A nanobody against a DUF971 domain-containing protein

The target was a DUF971 domain-containing protein from a Chloroflexota bacterium, possibly one domain of it: MVEIMWEDGAHTTYTGEQLRWACPCAECRGEAGLPGRLSRVKALSAEELRVQDVTLVGQYALQIAFESGHATGLYTFNYLRRHLMQ

The starting nanobody, numbered sequentially like the target, was: QVQLVESGGGLVQAGGSLRLSCGASGTLSVIQRRGWYRQASGKQRELVASINISGSTTYADSVKGRFTISRDNAKNTVYLQMNSLKPEDTAVYYCKATAITPSGRGDYWGQGTQVTVSS

In silico complex, binder last:
């Protein structure tokens, strides 16, 4: 569970499941005519869905590490607020 | 700047229950960990319970089986359910959060709420 308090006073939460299925990295989402890994699976393990750590990148994004070792997604604050809001 | 506010403390008879709440507010921040600490008069502040970003919980041995930390996904609030209270649980209870802000990772504390368990 990732919790964000926004400067305008809003509060949002994101489950590991929401974050994992919405991972914006090329492996998960796909690129240039190739489907991403997540378009080919129906379910993920608990370790693939559980957030292990979060790191701030350049003050504009979060790198989210999952217990499975997947950590290639870079979630901008704009992406989190506008497209992946709970 | 993250601000934490505890509520729900008070006077209760031994064997009773209380639920503490901790609300958080402030600037842009990513909450990494929430926890409850307590400090009895004349003693050092001690960890009571914590919940990390993965949802894993940790409890002090003295409260295991009696206290439960939880998080309300719909609210910016963490709870401490305290059951089977004992006079030894009398203390000021503090909420703590570890968070990432634009100025870096930091620890933030509430002002505390008094819990008094009478025999």
């Amino acid at each position: 569970m990732v919790e964000i308090m926004w400067e305008d006073g809003a509060h949002t939460t994101y489950t590991g499941e929401q974050l994992r299925w919405a991972c914006p990295c090329a492996e998960c989402r796909g690129e240039a005519g190739l489907p991403g890994r997540l378009s080919r699976v129906k379910a993920l393990s608990a370790e693939e869905l559980r957030v292990q750590d979060v790191t701030l990148v350049g003050q504009y994004a979060l790198q989210i590490a999952f217990e499975s070792g997947h950590a290639t997604g870079l979630y901008t604050f704009n992406y989190l607020r506008r497209h992946l809001m709970q | 700047q993250v601000q934490l506010v505890e509520s729900g403390g008070g006077l209760v008879q031994a064997g009773g229950s209380l639920r503490l709440s901790c609300g958080a507010s402030g600037t842009l921040s990513v909450i990494q960990r929430r926890g409850w600490y307590r400090q009895a008069s004349g003693k050092q502040r001690e960890l009571v319970a914590s919940i990390n970003i993965s949802g894993s919980t940790t409890y002090a041995d003295s409260v295991k089986g009696r206290f439960t930390i939880s998080r309300d996904n719909a609210k910016n609030t963490v709870y401490l359910q305290m059951n089977s209270l004992k006079p030894e649980d009398t203390a000021v209870y503090y909420c703590k959060a570890t968070a990432i802000t634009p100025s870096g990772r930091g620890d933030y504390w509430g002002q505390g709420t008094q819990v008094t368990v009478s025999s």

All structures, and all effects on binding, were computed rather than measured.

1. Our calculations indicated that Leu28Ile and Val30Phe in the binder's CDR1 loop, with Ser54Thr in CDR2, disfavored complex formation. Neither the start nor this variant could be placed reliably on the target, so contacts offered no explanation. The start remained the parent sequence.

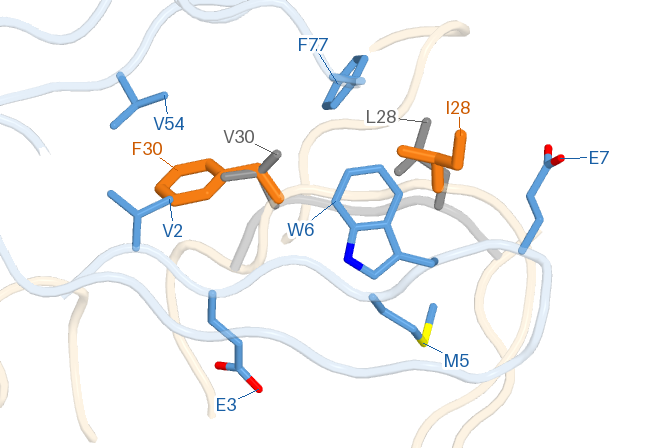
Leu28Ile and Val30Phe near target Glu3, Trp6 and Phe77, with old side chains in gray, new ones in orange and target residues in blue. Throughout, dashed lines are the polar contacts of just the one model drawn; the text counts only contacts that most of the models share.

2. Ser29Arg, in CDR1, probably left the binder holding the target less tightly, according to the prediction. A small polar side chain became long and positive, but with the binding position still uncertain, the cause was unclear. The change was dropped.

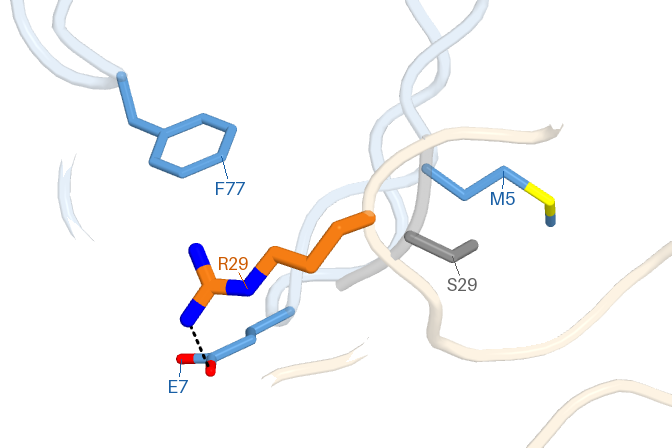
Ser29Arg with target Met5, Glu7 and Phe77.

3. With Arg34Lys, also in CDR1, predicted binding stayed about where it was. Lysine preserved the positive charge, although no dependable complex emerged to show whether that mattered. Arg34 was retained.

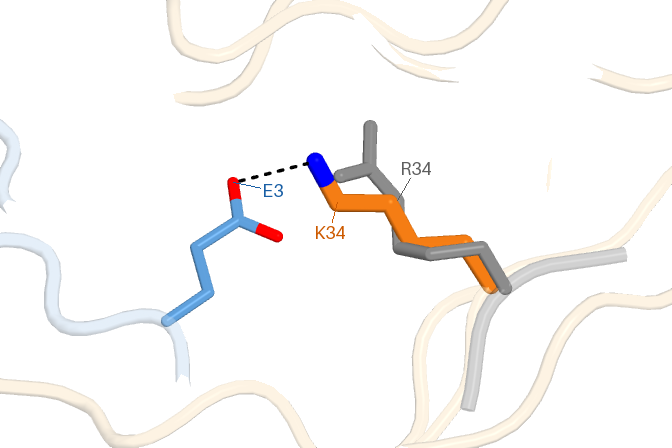
Arg34Lys with target Glu3.

4. Adding Ser54Tyr to CDR2 was expected to make little difference to binding. Whereas the serine had no trustworthy placement, the tyrosine lay against target Arg50 and Val51 and hydrogen-bonded to the backbone of Val51 and Gln52. These contacts brought no clear gain, and the parent sequence stood.

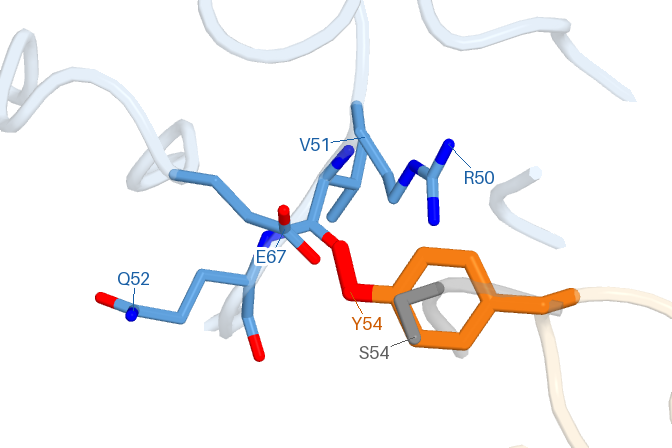
Ser54Tyr with target Arg50, Val51, Gln52 and Glu67.

5. Calculations indicated that Gln32Asn, in CDR1, was roughly neutral toward complex formation. It shortened the side chain while keeping the amide, and the binder's placement remained unresolved. It was not adopted.

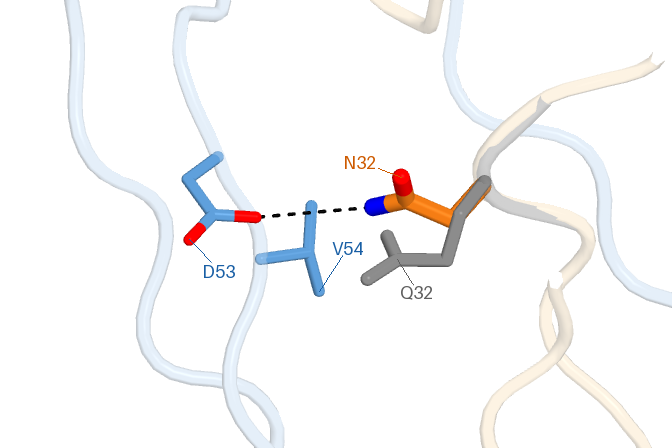
Gln32Asn with target Asp53 and Val54.

6. Ser29Gln in CDR1 and Ile53Leu in CDR2 were predicted to leave the binder less tightly bound. Without reliable contacts, neither the longer polar side chain nor the shifted hydrophobic branch could be singled out. Both were discarded.

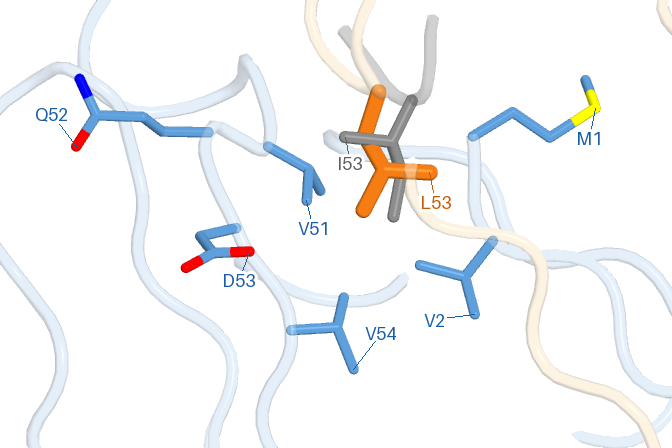
Ile53Leu with target Met1, Val2, Val51 and Val54.

7. When Val30Tyr and Arg34Asn were combined in CDR1, predicted binding got worse. The pair added an aromatic ring and removed a positive charge, but the modelled complex was too uncertain to say which mattered. The parent sequence was kept.

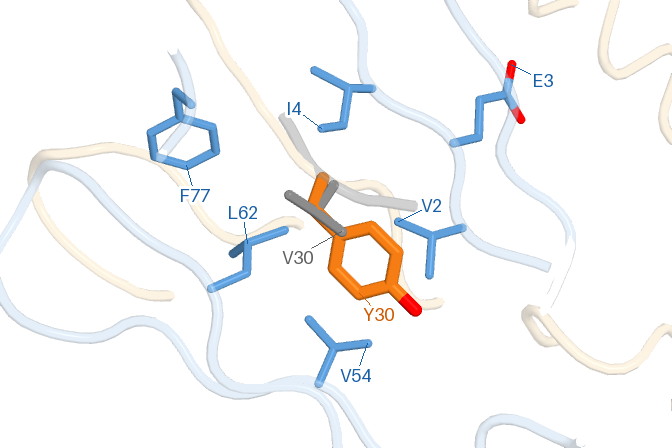
Val30Tyr with target Ile4, Val54, Leu62 and Phe77.

8. Introducing Ser29Met was expected to leave binding about the same. Again no contacts could be trusted, but methionine's tolerance suggested that length alone had not been arginine's problem in trial 2. Ser29 stayed.

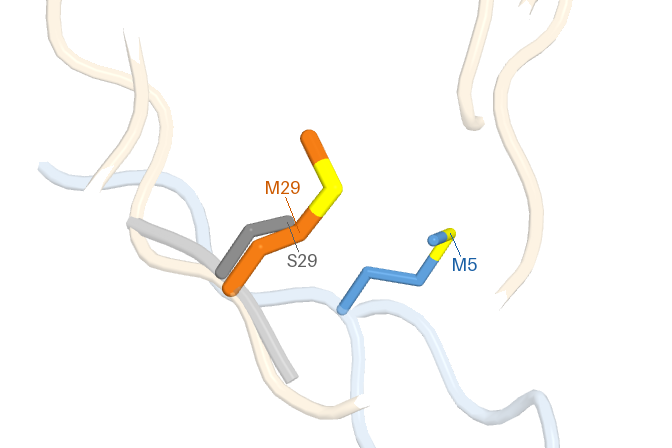
Ser29Met with target Met5.

9. Our calculations indicated that Pro102Tyr, in CDR3, favored complex formation. The binder now took up a well-defined position, with Tyr102 against target Gln59. In CDR1, Val30 touched target Leu62, and Arg34 formed a salt bridge with target Glu3. The ring may have supplied useful surface, or removing proline may have freed the loop. This became the parent sequence.

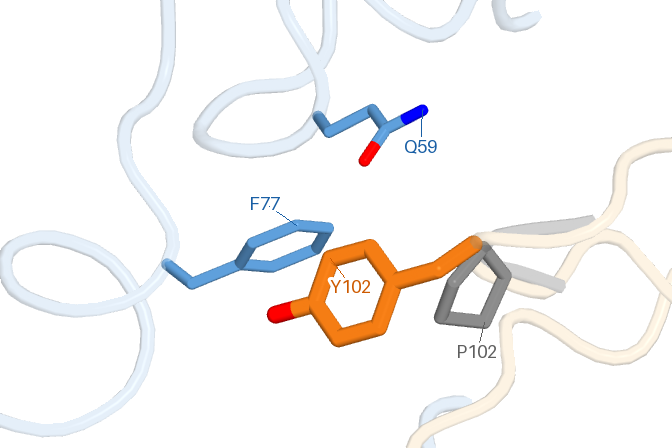
Pro102Tyr with target Gln59 and Phe77.

10. Val30Tyr with Arg34Pro was predicted to leave the binder far less tightly bound, and the defined complex was lost. Tyrosine may have been too large for valine's place beside target Leu62. Proline could not pair with target Glu3 and may also have distorted the backbone. Either could have been responsible, and both were rejected.

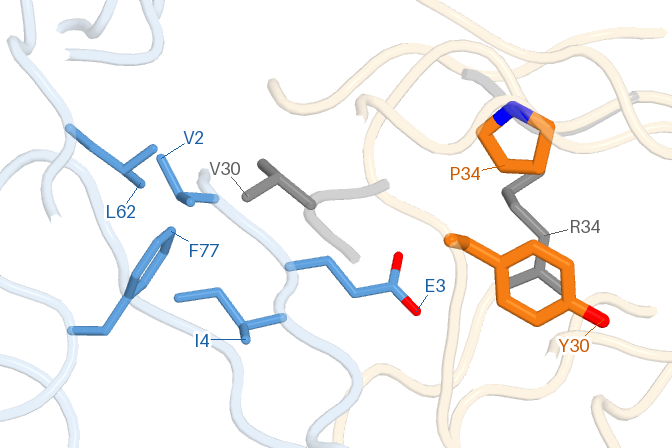
Val30Tyr and Arg34Pro laid onto the parent sequence's pose, with target Glu3, Ile4, Leu62 and Phe77.

11. With Val30Ile and Tyr102Ile together, computed binding stayed roughly where it was. Ile30 kept valine's contact with target Leu62 and also reached Phe77, while Ile102 met target Gln59 as tyrosine had. A ring thus seemed dispensable at binder position 102, though opposing effects could have cancelled. Neither change was carried forward.

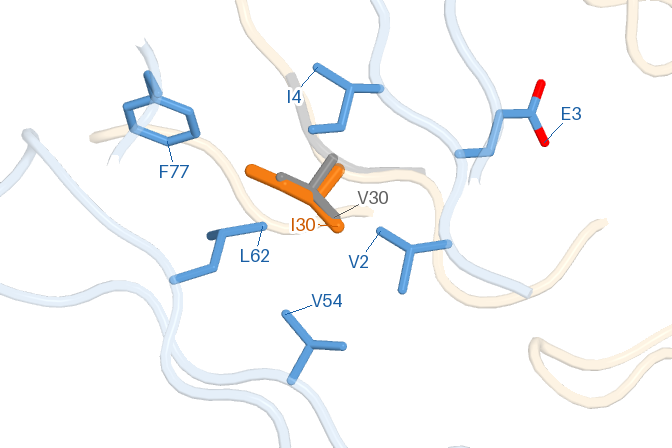
Val30Ile with target Ile4, Leu62 and Phe77.

12. Adding Val30Leu, Arg34Ser and Ser54Arg was expected to make binding much weaker. The variant had no reliable placement. In the parent sequence, Val30 met target Leu62, Arg34 paired with Glu3, and Ser54 only grazed Met1. Losing the salt bridge was a plausible cause, but it was not isolated, and all three changes were dropped.

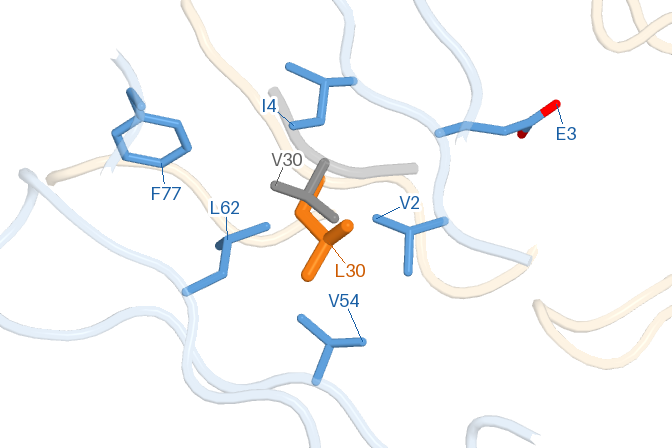
Val30Leu with target Ile4, Val54, Leu62 and Phe77.

13. Calculations indicated that Leu28Phe in CDR1 and Ile100Leu in CDR3 favored complex formation. Phe28 kept leucine's contacts with target Trp6, Glu7 and Phe77 and added Ile4 and Leu56, suggesting that the ring filled this largely hydrophobic patch more fully. Leu100 retained target Leu56 and gained Thr55. Elsewhere, binder Gln32 hydrogen-bonded to the backbone of target Val54, binder Asn76 reached target Met5, and binder Tyr102 reached target Phe77. The pair shared the credit and entered the parent sequence.

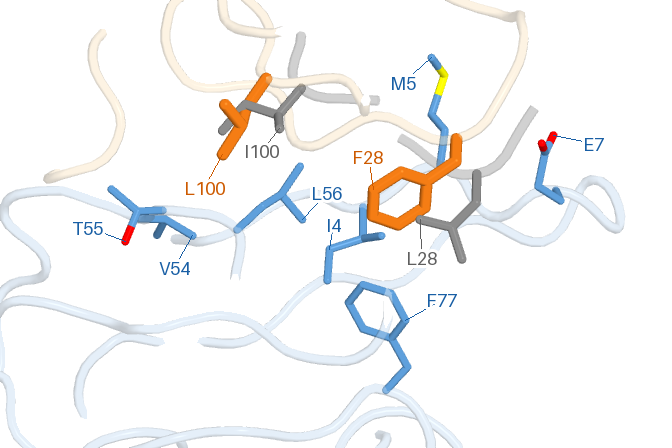
Leu28Phe and Ile100Leu with target Ile4, Thr55, Leu56 and Phe77.

14. Val30Trp probably left the binder holding the target far less tightly, the prediction indicated. Valine had nestled against target Ile4 and Leu62, whereas tryptophan gave no dependable complex. Because this change came alone, it was the clearest sign that the site had little room for a large ring. Val30 was kept.

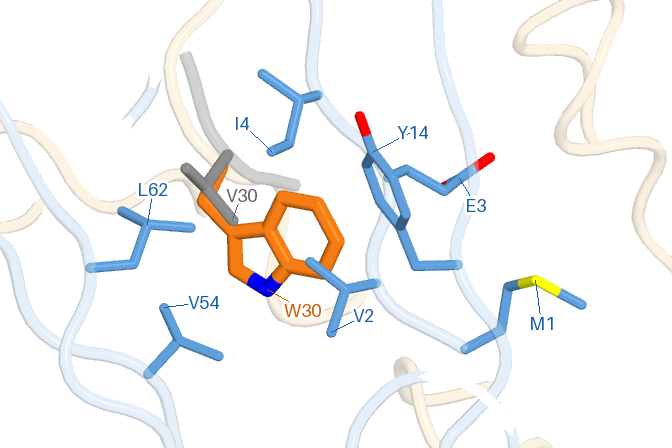
Val30Trp laid onto the parent sequence's pose, with target Ile4, Val54 and Leu62.

15. When it came to Ser29Val in CDR1 and Arg105Leu in CDR3, predicted binding got much worse. Val29 kept serine's backbone hydrogen bond with target Met5 and added nonpolar contact with it, while binder Asn76 lost touch with Met5. Neither arginine nor leucine at binder position 105 engaged the target steadily. The contacts did not explain so large a decline, and the pair was discarded.

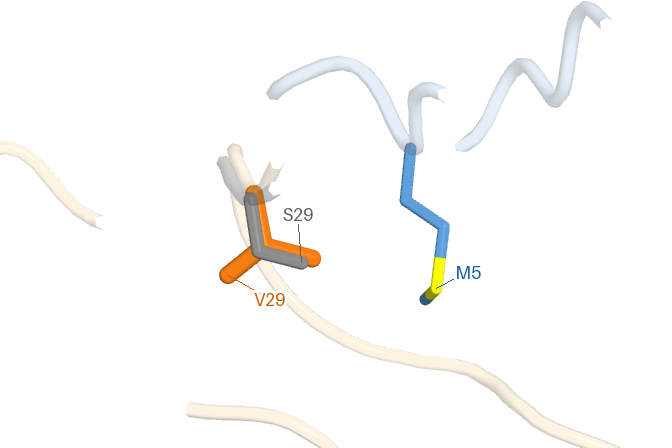
Ser29Val with target Met5.

16. Introducing Phe28Leu and Tyr102His was expected to make binding far weaker. Leu28 still met target Trp6, Glu7 and Phe77 but gave up Ile4 and Leu56. The smaller, more polar His102 kept target Gln59 but lost Phe77, and binder Leu100 lost target Thr55. Thinner hydrophobic coverage was a likely cause, though the two changes could not be separated. The parent sequence stood.

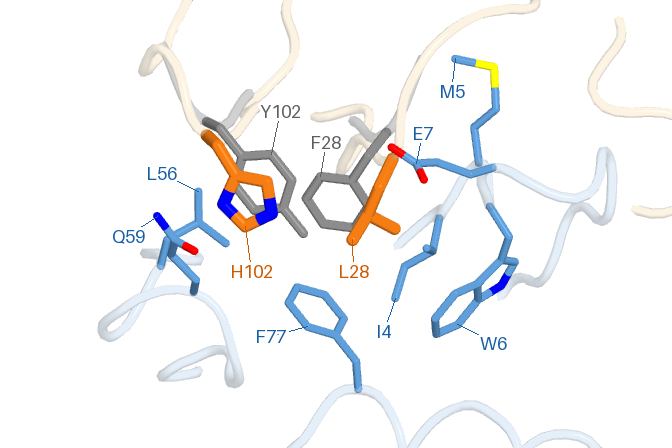
Phe28Leu and Tyr102His with target Ile4, Leu56, Gln59 and Phe77.

17. Our calculations indicated that Ile31Arg in CDR1 and Ile53Leu in CDR2 disfavored complex formation. Their backbone hydrogen bonds, to target Glu3 and Met1 respectively, survived. Arg31 touched Glu3 as isoleucine had, without forming a salt bridge, and also reached target Met5, which binder Val2 and Asn76 no longer contacted. Leu53 stayed against target Val2 and Val51 but traded Val54 for the charged Asp53, perhaps a poorer partner for a hydrophobic side chain. Ile53Leu had also featured in trial 6, but never alone. Both isoleucines were retained.

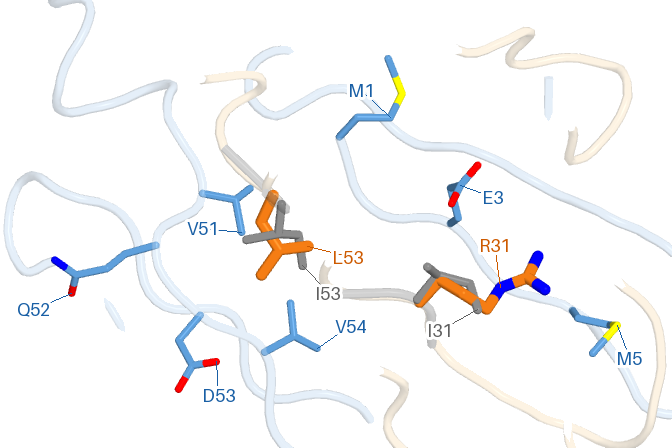
Ile31Arg and Ile53Leu with target Glu3, Met5, Asp53 and Val54.

18. Ser29Ala was predicted to leave the binder about as tightly bound as before. Alanine preserved the backbone hydrogen bond with target Met5, suggesting that serine's hydroxyl contributed little. The parent sequence was unchanged.

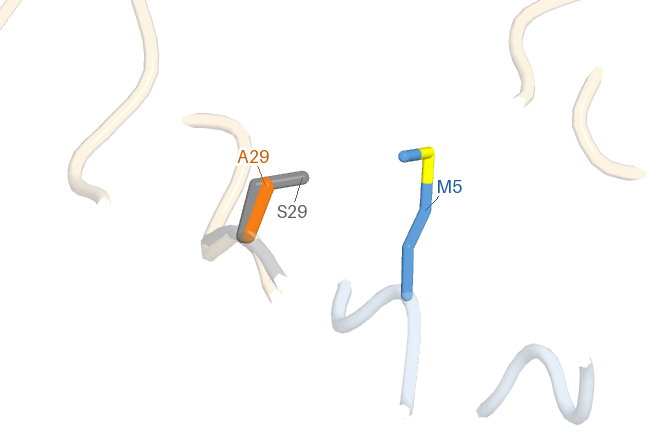
Ser29Ala with target Met5.

19. With Gln32Lys and Arg33Lys in CDR1 and Ser56Arg in CDR2, predicted binding got better. Gln32 had hydrogen-bonded to target Asp53 and the backbone of Val54, and Lys32 instead formed a salt bridge with Asp53. Ser56 had made no lasting contact, whereas Arg56 paired with target Glu67, despite lying near the like-charged target Arg50. Binder position 33 made no steady contact with either side chain, and binder Asn76 lost target Met5. The new charge pairs plausibly drove the gain, although no change was isolated. All three were kept.

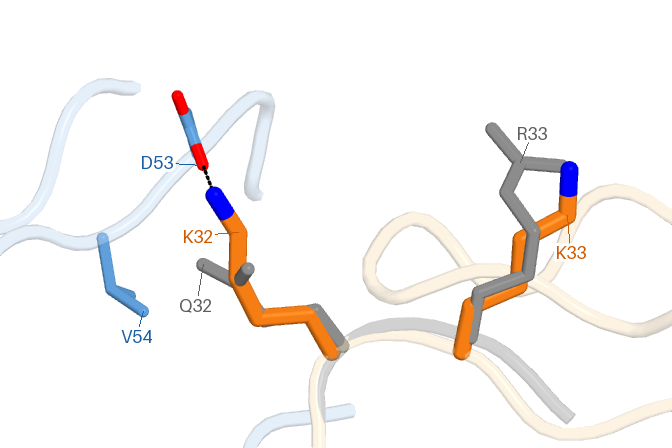
Gln32Lys and Arg33Lys with target Asp53 and Val54.

The best design overall carried Leu28Phe, Gln32Lys, Arg33Lys, Ser56Arg, Ile100Leu and Pro102Tyr. It was predicted to bind far better than the start, with a confidently modelled interface. Its sequence was: QVQLVESGGGLVQAGGSLRLSCGASGTFSVIKKRGWYRQASGKQRELVASINISGRTTYADSVKGRFTISRDNAKNTVYLQMNSLKPEDTAVYYCKATALTYSGRGDYWGQGTQVTVSS

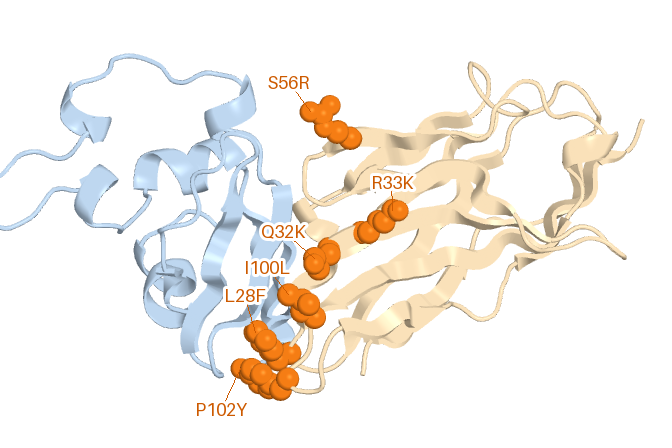
The whole final complex, with the target in pale blue, the binder in pale orange and side chains that differ from the start as orange spheres.

The predictions favored a binder that ran along the target's first residues, with binder Ser29, Ile31 and Ile53 forming backbone hydrogen bonds to target Met5, Glu3 and Met1. Beside these lay hydrophobic contacts. The favored binder had phenylalanine at 28 against target Ile4, Trp6, Leu56 and Phe77, and a compact branched residue at 30 against Ile4 and Leu62. It had isoleucine at 53 against target Val2, Val51 and Val54, leucine at 100 against Val54, Thr55 and Leu56, and tyrosine at 102 against Gln59 and Phe77. Serine or alanine sufficed at binder position 29.

The predictions also favored positive side chains facing the target's acidic residues: binder Lys32 at Asp53, Arg56 at Glu67, and Arg34 with framework Arg71 at Glu3. The binder's framework added Val2 against target Met5, Asn73 against Met1 and Thr13, and hydrogen bonds from Asn73 and Asn76 to His11.

The clearest thing to avoid was a bulky ring at binder position 30, and arginine at 29 was also disfavored. Removing the charge at 34, pairing a smaller residue at 28 with histidine at 102, replacing the isoleucines at 31 and 53, and combining valine at 29 with leucine at 105 all fared poorly in the predictions, although those changes were tested only in combinations.